# A minibinder against an EGF-like domain-containing protein

The starting design was a 75-residue minibinder that sat with one strand paired to a strand of its target, an EGF-like domain-containing protein from the Closterium peracerosum-strigosum-littorale complex.

Target sequence: MESAASIACSYDRNPCTVLPCPANSTCASYGNTAYTCQCNPGFTRVNNNCVDLCTSKKCPPNSSCYLSRSTATCQCNRGFAQQPNGSCAPEPNHDEWLGLQNEARASVGSPPLVWNDTLAAAARVWGIKLASTSCYNTTLENGVAYGQNTLAALGFVPREVVNVWMSGQFRYTRAEFPNGCKDGQLRDCIHFLRAVWNTTQSVGCAEVPCQGDWGTYVCNYYPMGGIVGSCPF

Starting design: MKKKKSLAEAIKEARELKDDAEKVPAEDVDELVKDIVKALRKEESDDVKALVIDDQLIVFKDGKIVRVFQIIEED

Predicted structure:
Amino acid sequence: MESAASIACSYDRNPCTVLPCPANSTCASYGNTAYTCQCNPGFTRVNNNCVDLCTSKKCPPNSSCYLSRSTATCQCNRGFAQQPNGSCAPEPNHDEWLGLQNEARASVGSPPLVWNDTLAAAARVWGIKLASTSCYNTTLENGVAYGQNTLAALGFVPREVVNVWMSGQFRYTRAEFPNGCKDGQLRDCIHFLRAVWNTTQSVGCAEVPCQGDWGTYVCNYYPMGGIVGSCPF
Amino acid sequence: MKKKKSLAEAIKEARELKDDAEKVPAEDVDELVKDIVKALRKEESDDVKALVIDDQLIVFKDGKIVRVFQIIEED
Repeated sequence: MESAASIACSYDRNPCTVLPCPANSTCASYGNTAYTCQCNPGFTRVNNNCVDLCTSKKCPPNSSCYLSRSTATCQCNRGFAQQPNGSCAPEPNHDEWLGLQNEARASVGSPPLVWNDTLAAAARVWGIKLASTSCYNTTLENGVAYGQNTLAALGFVPREVVNVWMSGQFRYTRAEFPNGCKDGQLRDCIHFLRAVWNTTQSVGCAEVPCQGDWGTYVCNYYPMGGIVGSCPF
Repeated sequence: MKKKKSLAEAIKEARELKDDAEKVPAEDVDELVKDIVKALRKEESDDVKALVIDDQLIVFKDGKIVRVFQIIEED
């Protein structure tokens, strides 16, 4: 007698077959008579029901609700930043910064970036520090896990700033990093390579006003590119 | 007869000239920039732009490069 087949008949009693779980949940059986109900992704348990907490949560204007670990939270929509009073106000130049750099990435076949508000906030903090020392300080931030492009400029708009950083493309021939820049001058190409690096996924930028109509411009990129021995795209 | 160069073309040219650029100590950049901008920008709507990228200062008037400097550090 095949004993494994005989024992399998007693396991045919699956308590999930009678659909004992509430809506928006999945039944999992264990043993012959026991089961558990687990809320589907996007739902959390409230009094034995699985509810979408975002359905009942009202978020401030320009923000949206999402679920994380059974907590419904409001986050500002893309293009908006949270203010000290909790409201979401427009983040200037957000879509312009993102669109300009994604144009450049498309030209080399790199996937598009998404905007990251944490990177943008860090860019603003660093830009303020630079501008406080002088309107011409373009020192890169040390000891951070993201890549960075900086510029100080008089009379520029975001498209022109991005075009300055992308000008390195005219001196670059695709090669394993740090090779490929004309005359071995990596700094002529590095701003372009940071912006188009294929494994970089996120960008956040800031413009910080300075004296005499100068501006300090900072973009942060994550994950960091510039991986020795890898092709940027 | 000649058309104005785009900003991108001007930046490309500036990067090619950097080895020949006049050197300026970093401590002198603020006064230099103020003097050049003042000299090039008459009191009206002259189009003067400038940028600093890495260690290079580039000054434009009417879309053309008029000065390029290499910023150097003093000991």

All structures and outcomes here came from structure prediction, and binding was never measured. Residues numbered up to 75 are the binder's, and all higher numbers mentioned are the target's.

In the binder's second strand, Ala50 and Val52 made backbone hydrogen bonds to target Leu154 and Ala152, while Leu51 lay among Leu151, Ala153, Phe156 and Val164. On one side, the binder's first helix met target Glu160, Ser167 and Phe170. On the other, its second helix covered Tyr136 and Trp214. Each mutant was made from the running best, initially this design, and compared with it.

## Lys18Tyr, Ala50Glu and Ile53Glu

With Lys18Tyr, Ala50Glu and Ile53Glu, predicted affinity fell. Tyr18 removed a positive charge near target Arg187 but found no lasting partner. Glu50 lay against Leu154 and Trp214, and Glu53 against Leu151 and His191. Carboxylates give up water reluctantly, so these largely nonpolar surroundings may have been costly.

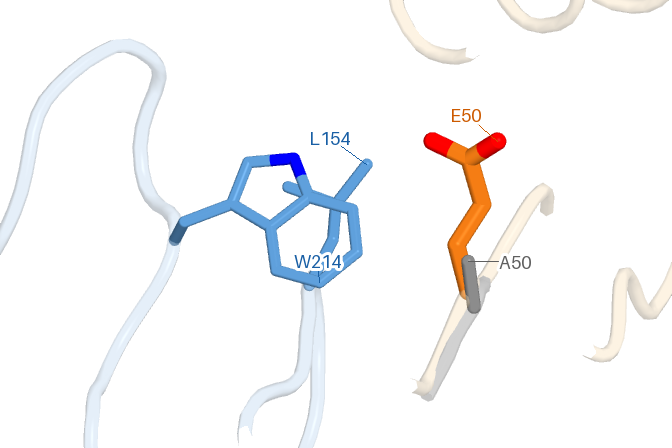
Ala50Glu beside target Leu154 and Trp214, with the old side chain gray, the new one orange and target residues blue. Only one of the repeated predictions is pictured each time, with dashes for its possible hydrogen bonds; the text counts only contacts that most of the models share.

## Ala50Ser and Val52Phe

Ala50Ser with Val52Phe gave a large predicted loss. Both positions kept their backbone hydrogen bonds, and Phe52 still met target Tyr136 and Trp214, although it lost Thr138. The ring may have fitted poorly where a compact valine had been, but polar Ser50 could also have contributed.

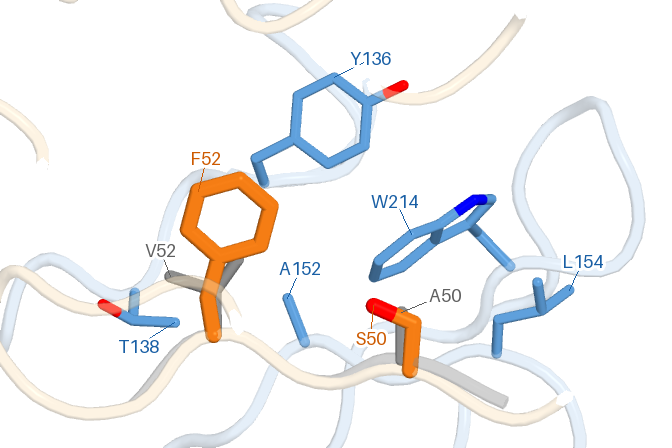
Val52Phe and Ala50Ser with target Tyr136, Thr138, Ala152, Leu154 and Trp214.

## Ala50Pro and Leu51Arg

The Ala50Pro, Leu51Arg mutant was a far poorer predicted binder. It could not be placed reliably on the target, so any explanation rests on the old contacts. Proline lacks the amide hydrogen used in strand pairing, and arginine would bring a charge into the hydrophobic patch that had held Leu51.

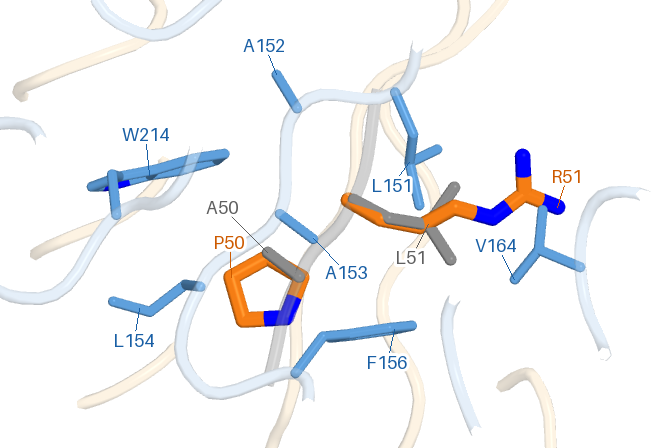
Leu51Arg and Ala50Pro with target residues including Leu151, Leu154, Phe156 and Val164.

## Ile11Met and Phe60Asn

Predicted affinity fell with Ile11Met and Phe60Asn. Met11 met target Ser167 as isoleucine had, while Asn60 gave up a marginal contact with Phe156. Binder Arg15 and Lys49 also lost packing against Asp188 and Gly155, respectively, suggesting that the cost may have been indirect.

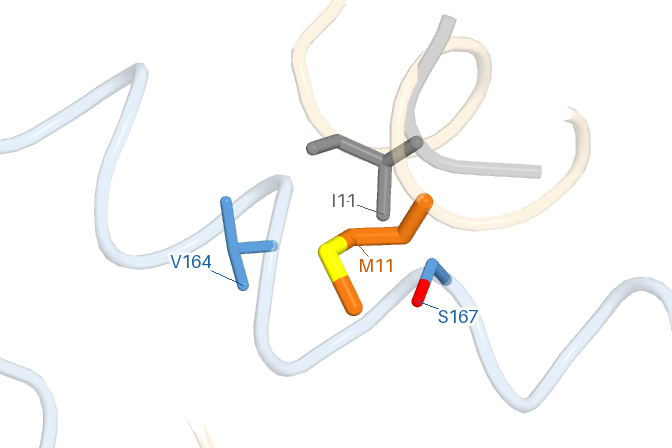
Ile11Met beside target Val164 and Ser167.

## Leu7Ser, Ala50Val and Asp55Asn

Leu7Ser, Ala50Val and Asp55Asn left predicted affinity about unchanged. Ser7 no longer reached target Phe156 or Glu160, and Asn55 lost the salt bridge to Arg187. Valine, which suits strands, added packing against Leu154 and may have offset those losses.

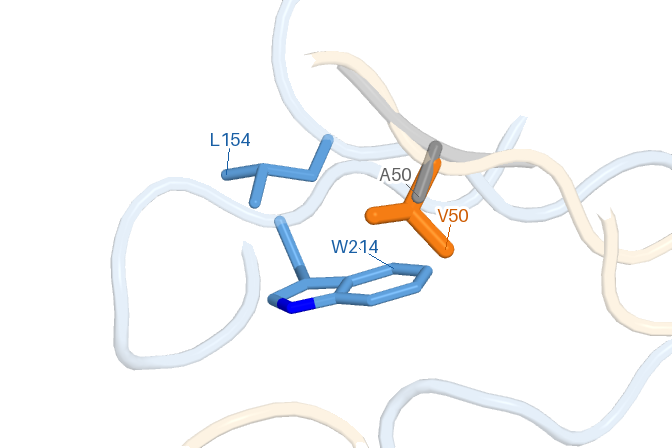
Ala50Val beside target Leu154 and Trp214.

## Leu7Trp, Ala50Pro and Leu51Lys

Combining Leu7Trp, Ala50Pro and Leu51Lys caused a large predicted loss. No trustworthy arrangement of the complex emerged. Proline at 50 and a positive charge at 51 again plausibly disrupted the paired strand, though their effects could not be separated from each other or from that of Trp7.

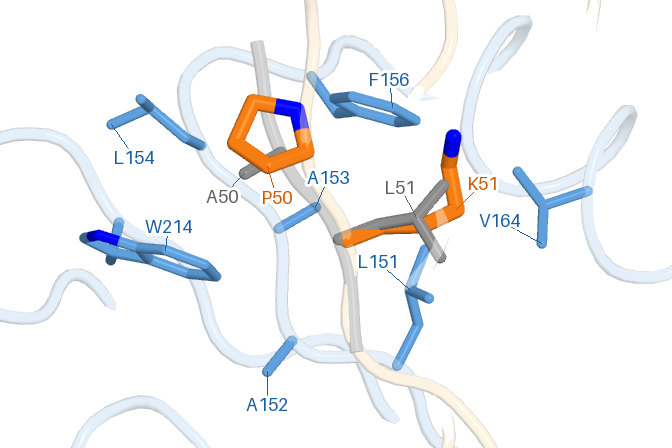
Leu51Lys and Ala50Pro with target residues including Leu151, Leu154, Phe156 and Val164.

## Ala50Met and Asp54Asn

With Ala50Met and Asp54Asn, predicted affinity rose, and this mutant became the running best. Met50 kept the strand pairing and lay against both Leu154 and Trp214 of the target, where alanine had covered only the tryptophan. Asn54 exchanged a hydrogen bond to Thr138 for one to the backbone of Arg187 and rested against that residue, while binder Asp55 lost its salt bridge. Fuller hydrophobic coverage, the new loop contact or both could account for the gain.

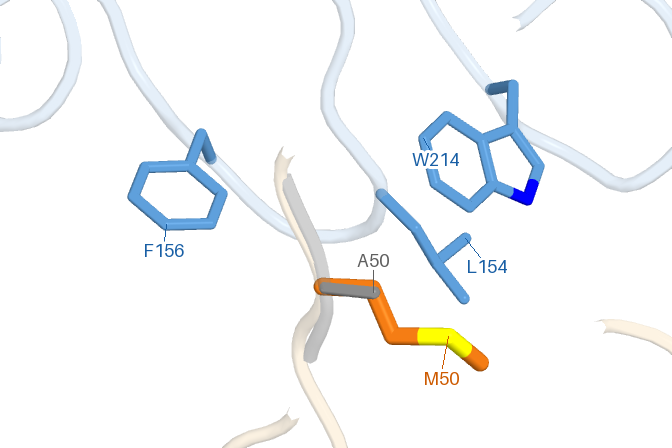
Ala50Met beside target Leu154, Phe156 and Trp214.

## Ala10Leu, Asp30Glu and Phe60Leu

Ala10Leu, Asp30Glu and Phe60Leu made little predicted difference and were not kept. Position 10 remained off the interface, Glu30 touched target Tyr136 without the former hydrogen bond, and Leu60 lost Phe156. The return of the salt bridge from binder Asp55 to Arg187 may have compensated.

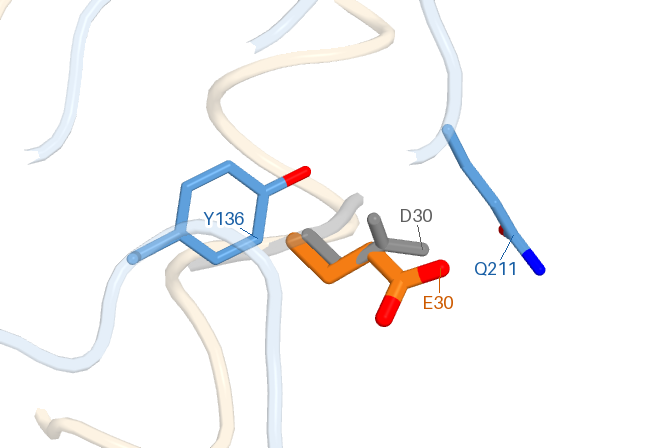
Asp30Glu beside target Tyr136 and Gln211.

## Met50Lys and Phe60Tyr

Predicted affinity fell steeply with Met50Lys and Phe60Tyr. The binder's position became too uncertain to assign new contacts. Lysine resembles methionine in length but ends in a charge, probably unwelcome beside target Leu154 and Trp214. The hydroxyl added at 60, where phenylalanine had met Phe156, may also have mattered.

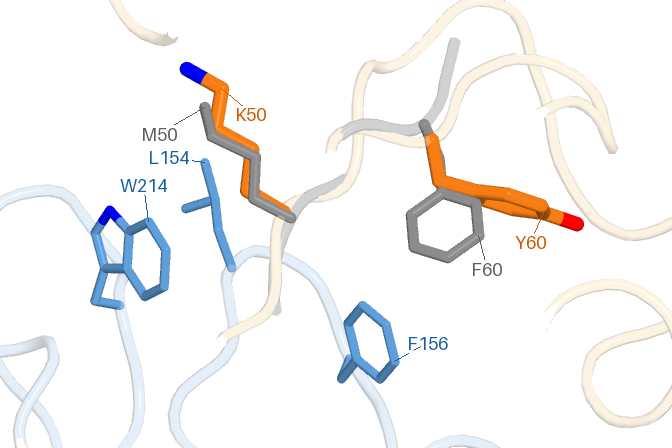
Met50Lys and Phe60Tyr with target Leu154, Phe156 and Trp214.

## Lys12Phe and Arg15Leu

The Lys12Phe, Arg15Leu mutant roughly matched the running best in predicted affinity and was set aside. Phe12 kept target Phe170 and added Arg171. Leu15 stayed against Arg171 and Asp188 but could not reproduce arginine's hydrogen bonds to Ser167 and Asp188. Extra packing and a new salt bridge from binder Glu16 to Lys182 perhaps balanced this.

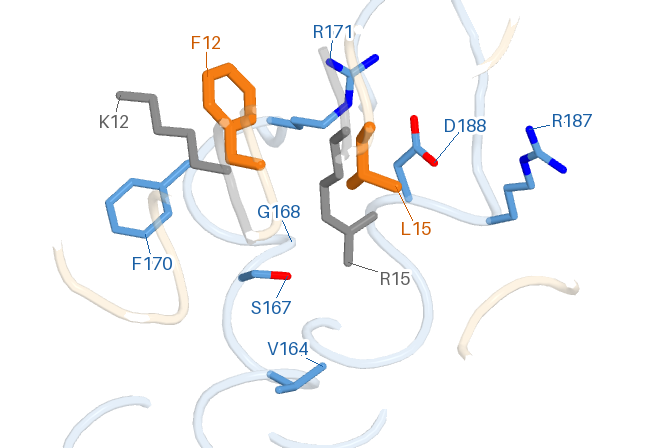
Arg15Leu and Lys12Phe with target residues including Ser167, Phe170, Arg171 and Asp188.

## Lys49Gln and Ile53Leu

Lys49Gln and Ile53Leu brought no clear predicted gain or loss, and neither was retained. Gln49 replaced the salt bridge to target Glu160 with a hydrogen bond and also bonded to the backbone of Gly155. Leu53 preserved the contacts with Leu151 and His191. Each apparently did much the same job as its predecessor.

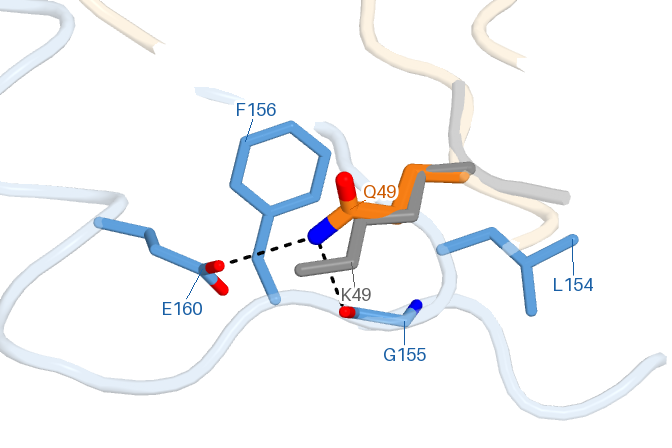
Lys49Gln beside target Leu154, Gly155, Phe156 and Glu160.

## Ala8Lys, Asp30Glu and Leu51Met

Ala8Lys, Asp30Glu and Leu51Met produced a better predicted binder, and all three joined the running best. Lys8 only grazed target Asn163. Glu30 stayed against Tyr136 but moved its hydrogen bond to Gln211, while Met51 kept Leu151, Phe156 and Val164 and lost Ala153. Binder Lys18 also no longer sat near the like charges of Arg171 and Arg187.

Flexible methionine may have fitted the patch better, but no substitution can take sole credit. Asp30Glu had already appeared in a neutral mutant, there without the Gln211 bond.

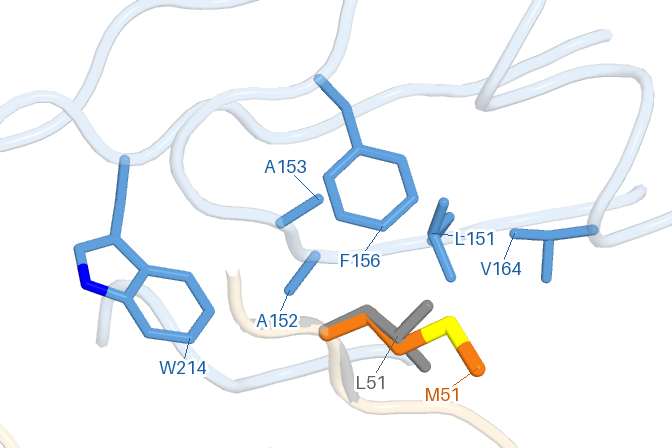
Leu51Met with target residues including Leu151, Ala153, Phe156 and Val164.

## Val37Leu and Asp55Gly

Predicted affinity held about level with Val37Leu and Asp55Gly, leaving the running best as it was. The longer Leu37 made fuller contact with target Leu154, to no evident benefit. Position 55 had no stable partner before or after, which may explain why glycine was tolerated.

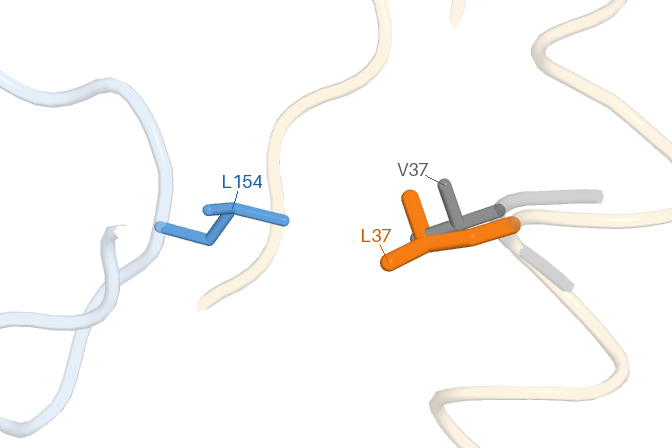
Val37Leu beside target Leu154.

## Ile11Glu, Met50Gln and Asp55Gln

Together, Ile11Glu, Met50Gln and Asp55Gln gave a large predicted loss. The binder shifted, Glu11 lost target Val164, and other first-helix contacts with Glu160, Ser167 and Phe170 disappeared. Gln50 kept methionine's partners, though with a more polar side chain, and Gln55 gained hydrogen bonds to Thr138. A charge at hydrophobic position 11 may have dislodged the helix.

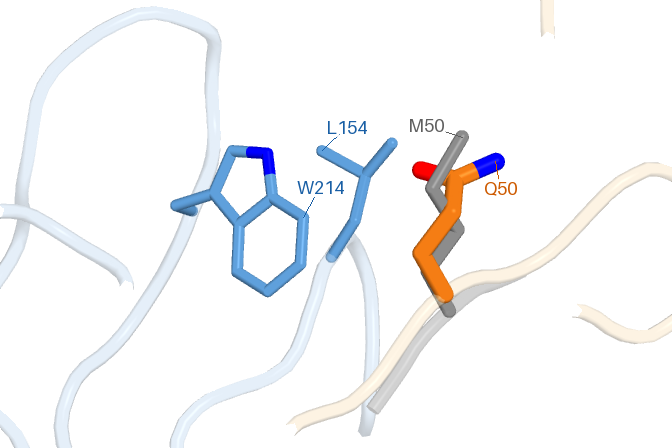
Met50Gln beside target Leu154 and Trp214.

## Glu30Ala and Leu57Trp

The Glu30Ala, Leu57Trp mutant was a poorer predicted binder. Ala30 lost the hydrogen bond to target Gln211 and most of its contact with Tyr136. Trp57 reached Tyr136 as well as Trp214, but binder Met51 and Ile53 both lost Leu151, suggesting that the bulky ring may have disturbed the neighbouring strand.

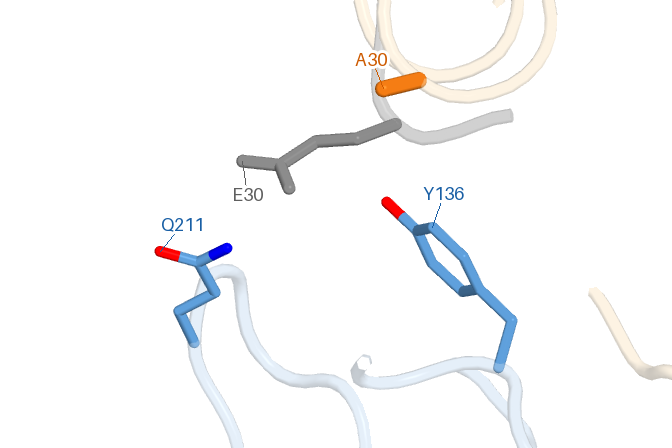
Glu30Ala beside target Tyr136 and Gln211.

## Leu7Met, Asp19Tyr and Met50Phe

Leu7Met, Asp19Tyr and Met50Phe scarcely changed predicted affinity and were not carried forward. Met7 retained target Phe156 and Glu160, Tyr19 stayed off the interface, and Phe50 kept Leu154 and Trp214. Position 50 seemed to have room for an aromatic ring.

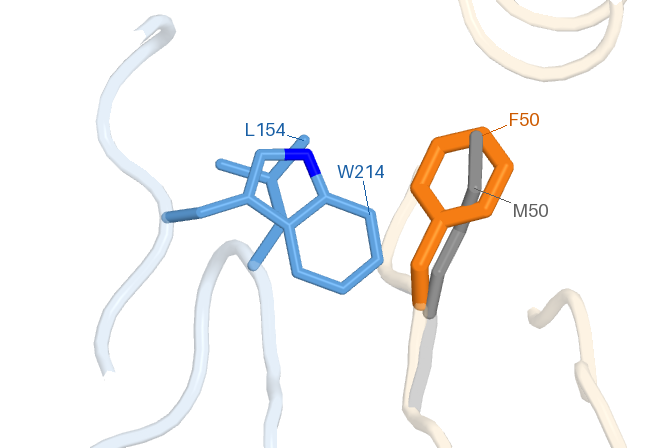
Met50Phe beside target Leu154 and Trp214.

## Glu30Leu, Val33Leu and Met50Leu

With Glu30Leu, Val33Leu and Met50Leu, predicted affinity fell sharply. Leu30 lost the bond to target Gln211 and only brushed Tyr136, while Leu33 and Leu50 kept their predecessors' partners. Weaker contact at 30 probably contributed, but the contacts do not explain the size of the loss.

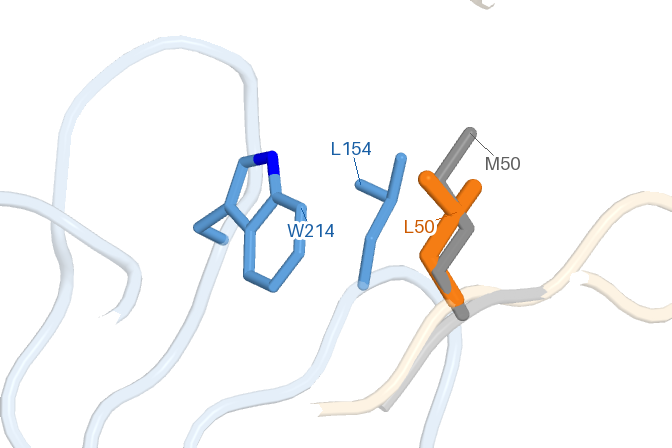
Met50Leu beside target Leu154 and Trp214.

## Leu7Val, Lys8Glu and Lys49Tyr

Leu7Val, Lys8Glu and Lys49Tyr resulted in a predicted loss. The shorter Val7 lost target Phe156 and Glu160, and Glu8 had no lasting partner. Tyr49 remained against Gly155 and Phe156 but lacked lysine's hydrogen bond to Gly155 and salt bridge to Glu160. Unlike glutamine earlier, it supplied no polar replacement, a plausible part of the cost.

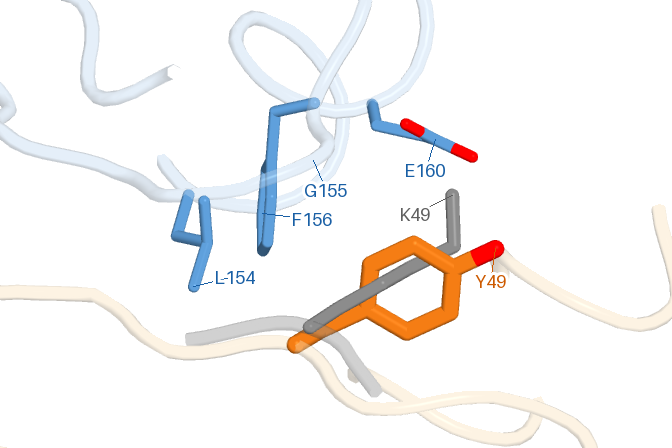
Lys49Tyr beside target Leu154, Gly155, Phe156 and Glu160.

## The final design and what the target favors

The best predicted binder overall carried Ala8Lys, Asp30Glu, Ala50Met, Leu51Met and Asp54Asn. Its predicted affinity was above that of the start, and its interface was modelled with confidence.

Final design: MKKKKSLKEAIKEARELKDDAEKVPAEDVEELVKDIVKALRKEESDDVKMMVINDQLIVFKDGKIVRVFQIIEED

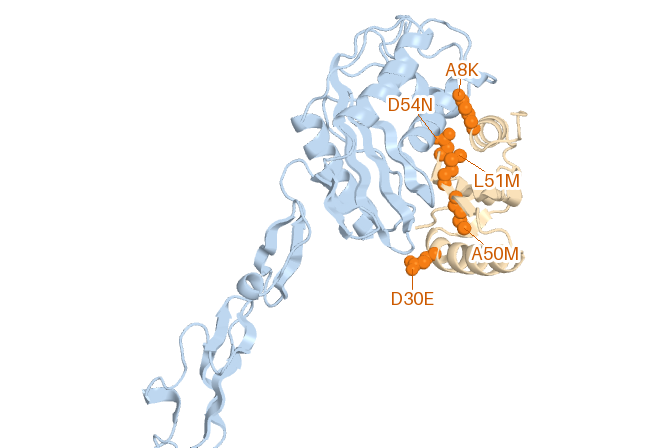
The whole final complex, with the target pale blue, the binder pale orange and side chains that differ from the start as orange spheres.

The predictions favor a binder strand paired through positions 50 and 52 with target Leu154 and Ala152, carrying hydrophobic side chains. They favor methionine or phenylalanine at 50 against Leu154 and Trp214, methionine or leucine at 51 against Leu151, Phe156 and Val164, valine at 52, and isoleucine or leucine at 53.

Around that strand, they favor Ile11 against Val164, leucine or methionine at 7 (though serine was tolerated once), and valines at 29 and 33 over Tyr136. Polar contacts complete the modelled interface: lysine or glutamine at 49 for Glu160, an acidic residue at 30 near Tyr136 and Gln211, and Asn54 for the backbone of Arg187.

Because substitutions always came in groups, these preferences are inferences. Within that limit, the predictions argue against proline or polar residues at 50, charges at 11, 51 or 53, a bulky ring at 52, and side chains that give up the hydrogen bonding at 30 or 49.